Researcher: The target is a bacterial ClpX-type ZB domain-containing protein: MKNSNAKESNVITQTDWRLQGQDWLREELLRYERYAPVRHGSEHDHCEFCWVPFRSREVPGTVREGYVTQDRRWICDTCYEDFKLMFEWILET

The starting antibody Fv is: VH: EVQLVQSGAEVKKPGASVKVSCKASGYISPDDFFHWVRQAPGQGLEWIGYIDNRNGVTTYRRKFQGRVTMTADTSTSTVYMELSSLRSEDTAVYYCARSHRYYGVNRFDYWGQGTLVTVSS VL: DVQVTQSPSSLSASVGDRVTITCRSSQSLLDSRFPIFMSWYLHKPGKAPQLLIYENFFRASGVPDRFSGSGSGTDFTLTISSLQPEDFATYYCQQMFRGRFTFGQGTKVEIK

A model of the two together, with the target as the first chain:
Amino acid sequence: MKNSNAKESNVITQTDWRLQGQDWLREELLRYERYAPVRHGSEHDHCEFCWVPFRSREVPGTVREGYVTQDRRWICDTCYEDFKLMFEWILET
Amino acid sequence: EVQLVQSGAEVKKPGASVKVSCKASGYISPDDFFHWVRQAPGQGLEWIGYIDNRNGVTTYRRKFQGRVTMTADTSTSTVYMELSSLRSEDTAVYYCARSHRYYGVNRFDYWGQGTLVTVSS
Amino acid sequence: DVQVTQSPSSLSASVGDRVTITCRSSQSLLDSRFPIFMSWYLHKPGKAPQLLIYENFFRASGVPDRFSGSGSGTDFTLTISSLQPEDFATYYCQQMFRGRFTFGQGTKVEIK
């Protein structure tokens, strides 16, 4: 399953700076949520693809909501729209 | 706390290659990026590229594409930068630096001590 | 590659002065879906660079609050509110844009 299906994906993948082996994110179940930091953790997180920061309050250059996995990894709107078909994400409403 | 210790100074002739090592100690993780930055005499800092410690994927500044190779040895917590086809303008102090995927990718918070590479004919 | 123009190239100031250093990205069109992020470093001869500011305005651990970062788009500023004797150094901004990094050419700050 490497190169024929990946031929279309590999052209996009090889030229897109955001794609760095995030295979663990394939077929993940995502929720769309307002950002809230983990109770024990940092005050912000970053998009798994483009590294844009998520914050709960308005800060220039950051985002306040996006898509999150069950283990709390975040994906911004731009990267969701760009990669949702490639990663076959399932959106939970 | 991370400490980065680099290999010692090197003297090379034009056309040769140099491989600089950077050994990380303390806490490191698959979420770390290791960057290489150089400073030629009388010049400013210049970013060369990084290696993603999770999977070994690299990104290089375009001017170094084809001459630089970055690798990581996870068993020894050591990253390497090899620069080939050396020229006199490659004379510089070479630094490794760490950033973290989740704490800020432009947050180079730990730096090696630097390695002087001299290219002389 | 994108250029980052840092100004001034050098300056002299007295202890207690307010100092500002600016960086402008040659990425002059803001039609990208991805913003520019700026970090700031202090560099003294014989030492590794030291991080001051990351993600435009967050101070690194242990950095005094006299250091602040500001700006967005393509124009960014480091401010030292009250210059101290230990602040003489060369300062570098570093742009991150779409996973690539570019340093400004540096600003040498001399204290008189």

How does it sit?

Modeller: All structures and binding outcomes here are computed, not measured. Numbering is sequential along each chain; binder residues carry VH or VL, and the rest are the target's.

VH F33, VH Y50 and VH V105 gather around W51, while CDR-H2 hydrogen-bonds to Q20 and CDR-H3 to H46, E48 and R73. CDR-L1 covers W17, C50 and P53, and CDR-L2 meets H46, R55 and V59.

Researcher: VL R98, in CDR-L3, rests against W17. What does VL R98E do?

Modeller: Predicted affinity rises sharply, and this candidate becomes the parent sequence. Glutamate still lies against W17, while VL R33 loses contact with T78. The contacts don't explain the gain, though reversing the charge may improve the broader electrostatics.

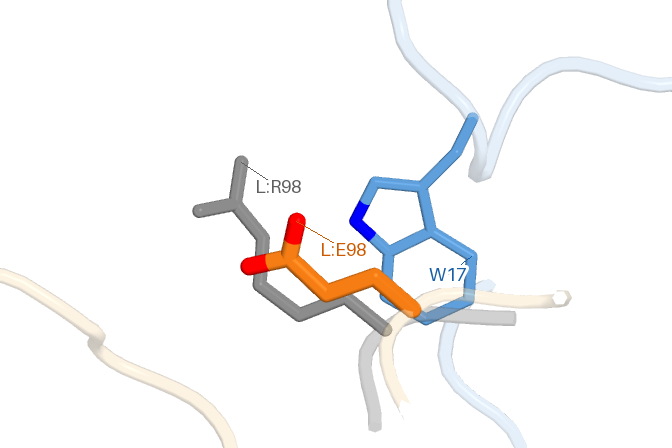
VL R98E beside W17, with the old side chain gray, the new one orange and the target blue. Only one of the repeated predictions is pictured each time, with dashes for its possible hydrogen bonds; a bond that most other predictions lack is treated as absent in the text.

Researcher: And VL M96Q, where methionine leans on W51?

Modeller: It ranks about level, so methionine stays. Glutamine also meets W51, and VL F37 picks up G61. Similar side-chain length may be enough here.

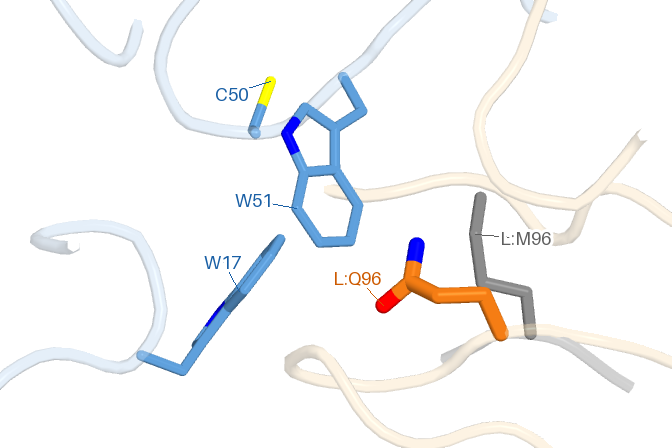
VL M96Q with target W17, C50 and W51.

Researcher: In CDR-H3, VH R101 has a backbone hydrogen bond to H46. How does VH R101K fare?

Modeller: It scores above the parent sequence and is carried forward. Lysine trades that bond for a salt bridge with E48, perhaps because its compact charged tip fits better beside the carboxylate.

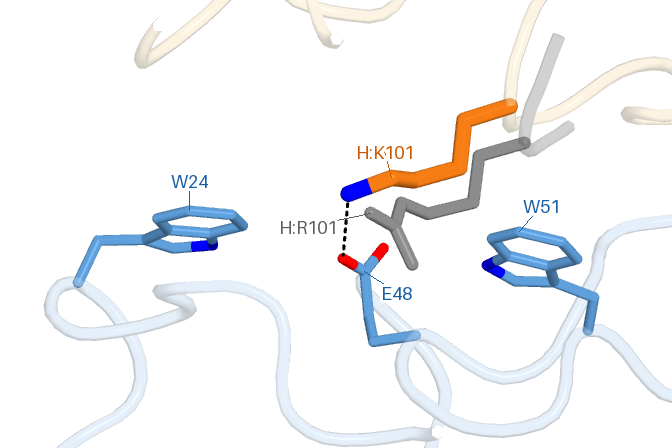
VH R101K with target W24, E48 and W51.

Researcher: What about VL Q27P, at a CDR-L1 position with no lasting target contact?

Modeller: The ranking is essentially unchanged, and glutamine stays. Proline makes no stable contact either, so the position probably lies outside the interface.

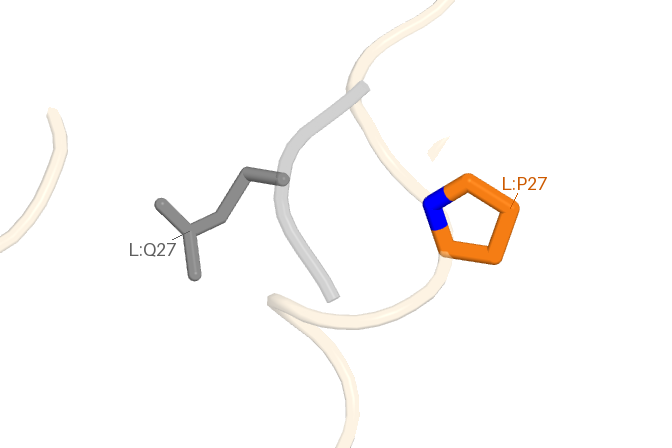
VL Q27P, with the old binder overlaid on the new pose and no target residue near enough to draw.

Researcher: VH Y102 now holds just a backbone hydrogen bond to H46. What happens with VH Y102R?

Modeller: This candidate ranks higher and becomes the parent sequence. Arginine keeps that bond, forms a salt bridge with D45 and hydrogen-bonds to the R72 backbone. It also lies along R73, where the new polar contacts seem to outweigh the repulsion between like charges.

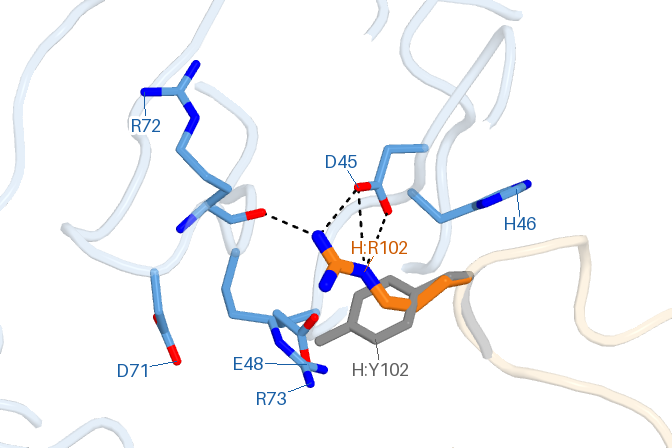
VH Y102R with target D45, H46, R72 and R73.

Researcher: VL F34 nestles among W17, R18, C50 and T78. How does VL F34R compare?

Modeller: It scores about the same and is not kept. Arginine only grazes C50. VL R33 loses its D82 salt bridge but also escapes the like charge of R18, VH K101 replaces VH Y50 against W51, and CDR-L1 gains contact with G61. These shifts may offset one another.

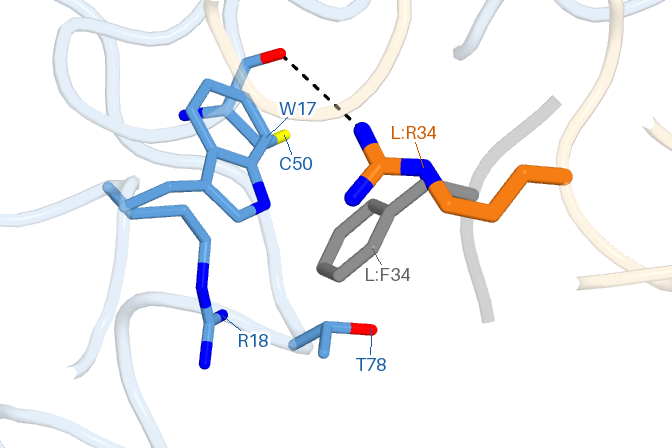
VL F34R with target W17, R18, C50 and T78.

Researcher: And VH Y103R, replacing the CDR-H3 tyrosine that sits against S42?

Modeller: Predicted affinity holds steady, so tyrosine remains. Arginine merely brushes H44 and H46, which suggests the S42 contact contributes little.

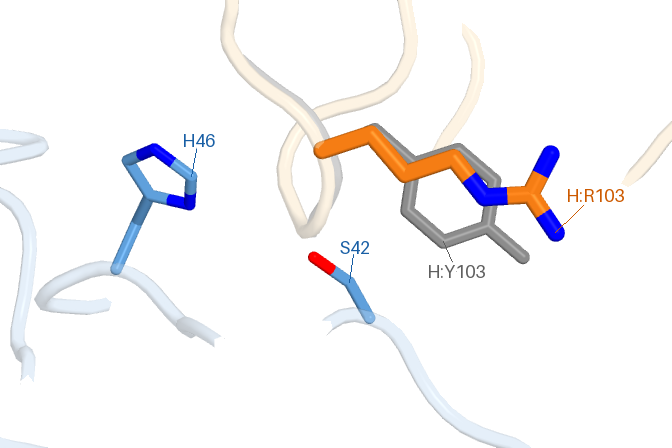
VH Y103R with target S42 and H46.

Researcher: VL E98 lies against W17. What does shortening it with VL E98D do?

Modeller: The two rank alike, and glutamate stays. Aspartate keeps the W17 contact and adds a hydrogen bond to it. The shared negative charge may matter more than length or that bond.

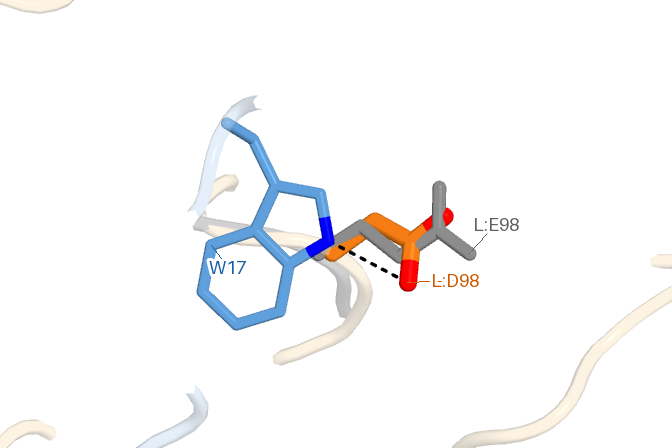
VL E98D beside target W17.

Researcher: In CDR-L1, VL F37 rests on P53. What about VL F37Y?

Modeller: It scores level with the parent sequence, which is retained. Tyrosine covers P53 and G61 and hydrogen-bonds to the G61 backbone. That bond may only repay the cost of taking the hydroxyl out of water.

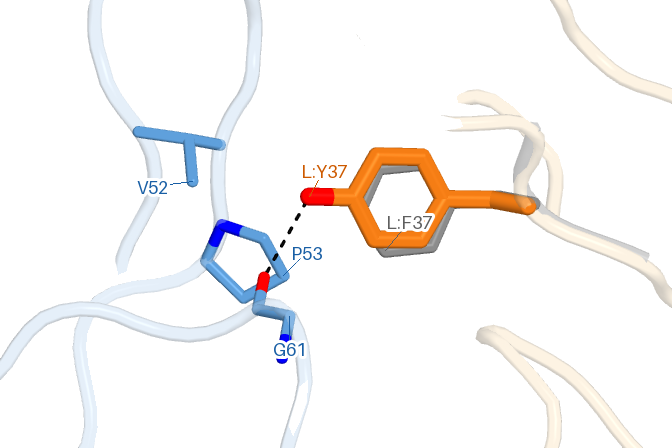
VL F37Y with target V52, P53 and G61.

Researcher: VH D52, in CDR-H2, just skims Q20. How does VH D52S do?

Modeller: There is no clear change in rank, so aspartate stays. Serine has no persistent target contact, while VH K101 gains a hydrogen bond to the E48 backbone. The glancing Q20 contact appears dispensable.

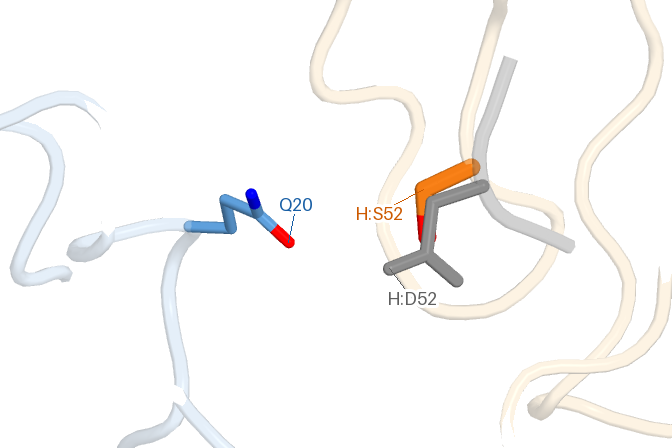
VH D52S near target Q20.

Researcher: What if VL F34T puts a small residue where the ring meets W17, R18, C50 and T78?

Modeller: Predicted affinity is about the same, and phenylalanine remains. Threonine scarcely reaches C50. Since arginine is also tolerated, the ring seems to matter less than its contacts suggest.

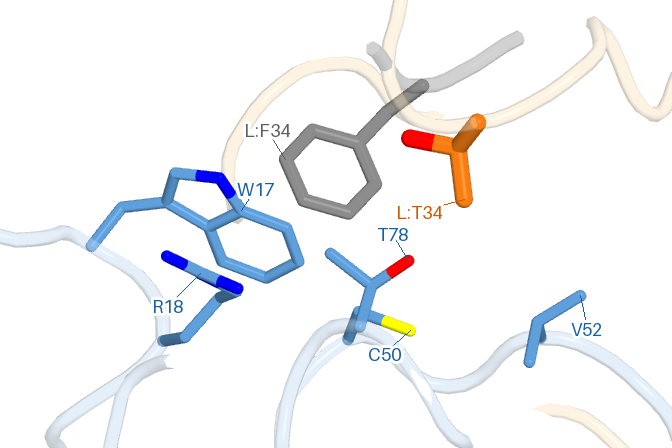
VL F34T with target W17, R18, C50 and T78.

Researcher: VL G99, in CDR-L3, lightly touches W17 and W51. What does VL G99W give?

Modeller: It ranks far lower and is dropped. Tryptophan presses against W17, Q20 and W51 and hydrogen-bonds to the F49 backbone. VL F37 gains W51 and VL F58 gains H44, but VH F33 and VH Y50 both lose W51, and VL F34 loses T78. The added bulk probably disrupts the aromatic cluster around W51.

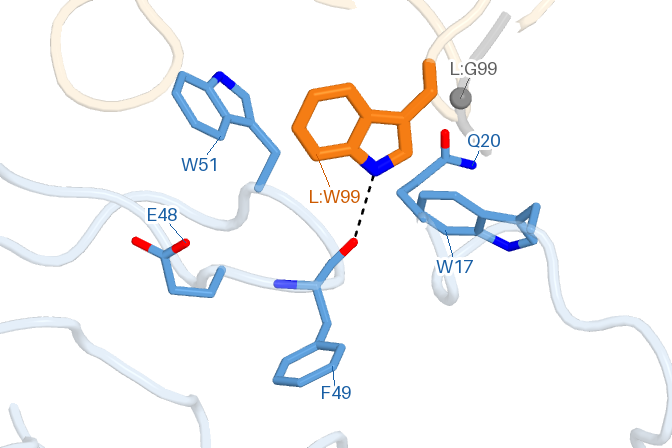
VL G99W with target W17, Q20, F49 and W51.

Researcher: VH R102 engages D45, H46, R72 and R73. How does VH R102W compare?

Modeller: Predicted affinity falls, so arginine stays. Tryptophan keeps the backbone bond to H46 and leans on R39, but gives up D45, R72 and R73. Like tyrosine, it cannot form a salt bridge, which likely explains why both score below arginine.

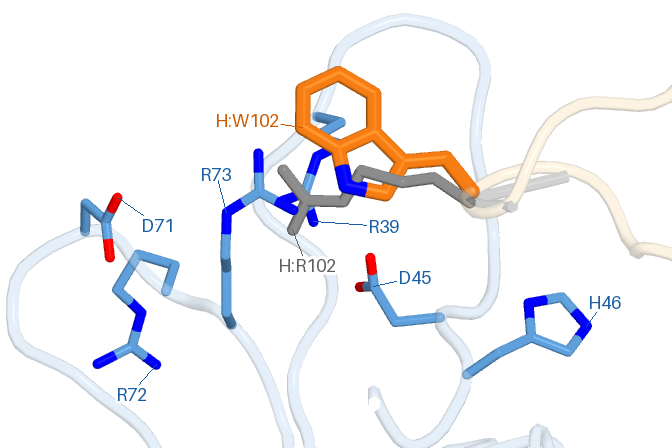
VH R102W with target R39, D45, H46, R72 and R73.

Researcher: And VH Y103K, at the tyrosine touching S42?

Modeller: This mutation leaves the ranking about where it is and is not adopted. Lysine makes only faint contact with H44 and H46. As with arginine here, the charge apparently finds no acidic partner.

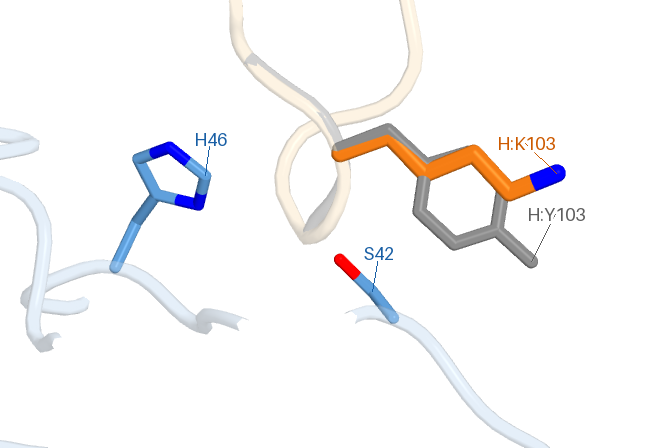
VH Y103K with target S42 and H46.

Researcher: VL F101, in CDR-L3, grazes W51. What about VL F101M?

Modeller: It roughly ties with the parent sequence, so phenylalanine stays. Methionine has no steady hold on the target, though VH K101 now rests against E48 and hydrogen-bonds to its backbone. This ring's touch on W51 probably adds little.

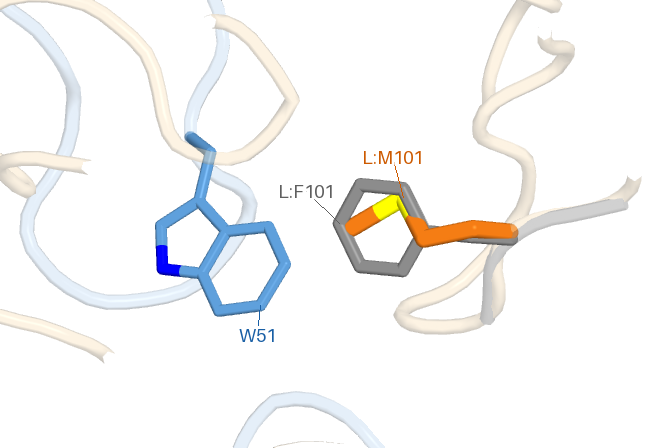
VL F101M near target W51.

Researcher: Which candidate is best overall?

Modeller: The one combining VL R98E with VH R101K/Y102R. It ranks far above the start, with a confidently predicted interface: VH: EVQLVQSGAEVKKPGASVKVSCKASGYISPDDFFHWVRQAPGQGLEWIGYIDNRNGVTTYRRKFQGRVTMTADTSTSTVYMELSSLRSEDTAVYYCARSHKRYGVNRFDYWGQGTLVTVSS VL: DVQVTQSPSSLSASVGDRVTITCRSSQSLLDSRFPIFMSWYLHKPGKAPQLLIYENFFRASGVPDRFSGSGSGTDFTLTISSLQPEDFATYYCQQMFEGRFTFGQGTKVEIK

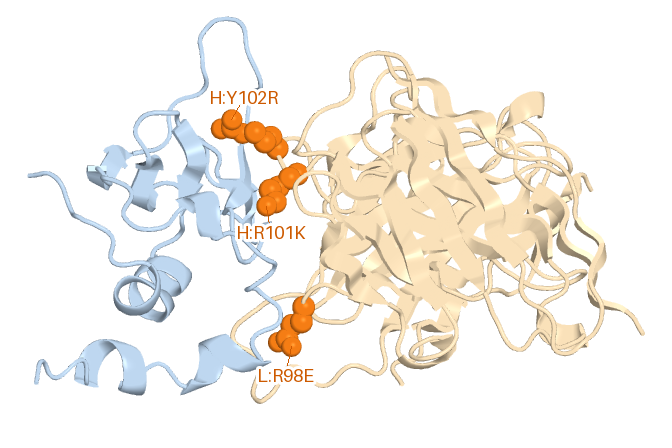
The final complex, with the target pale blue, the binder pale orange and side chains that differ from the start as orange spheres.

Researcher: What does this target want from a binder?

Modeller: The predictions favor precisely placed charges: lysine at VH 101 for E48, arginine at VH 102 for D45, and either acidic residue at VL 98, beside W17. They also favor keeping glycine at VL 99, which appears to leave room for VH F33 and VH Y50 against W51. Hydrogen bonds from VH Y50 to Q20 and from VL E55 to H46 appear in both the starting and final designs, though no mutation tests their worth.

They disfavor arginine at VL 98, tryptophan at VL 99, and tyrosine or tryptophan at VH 102. VL 34, VL 37, VL 96 and VH 103 tolerate the substitutions tried, so an added contact or charge alone need not raise predicted affinity.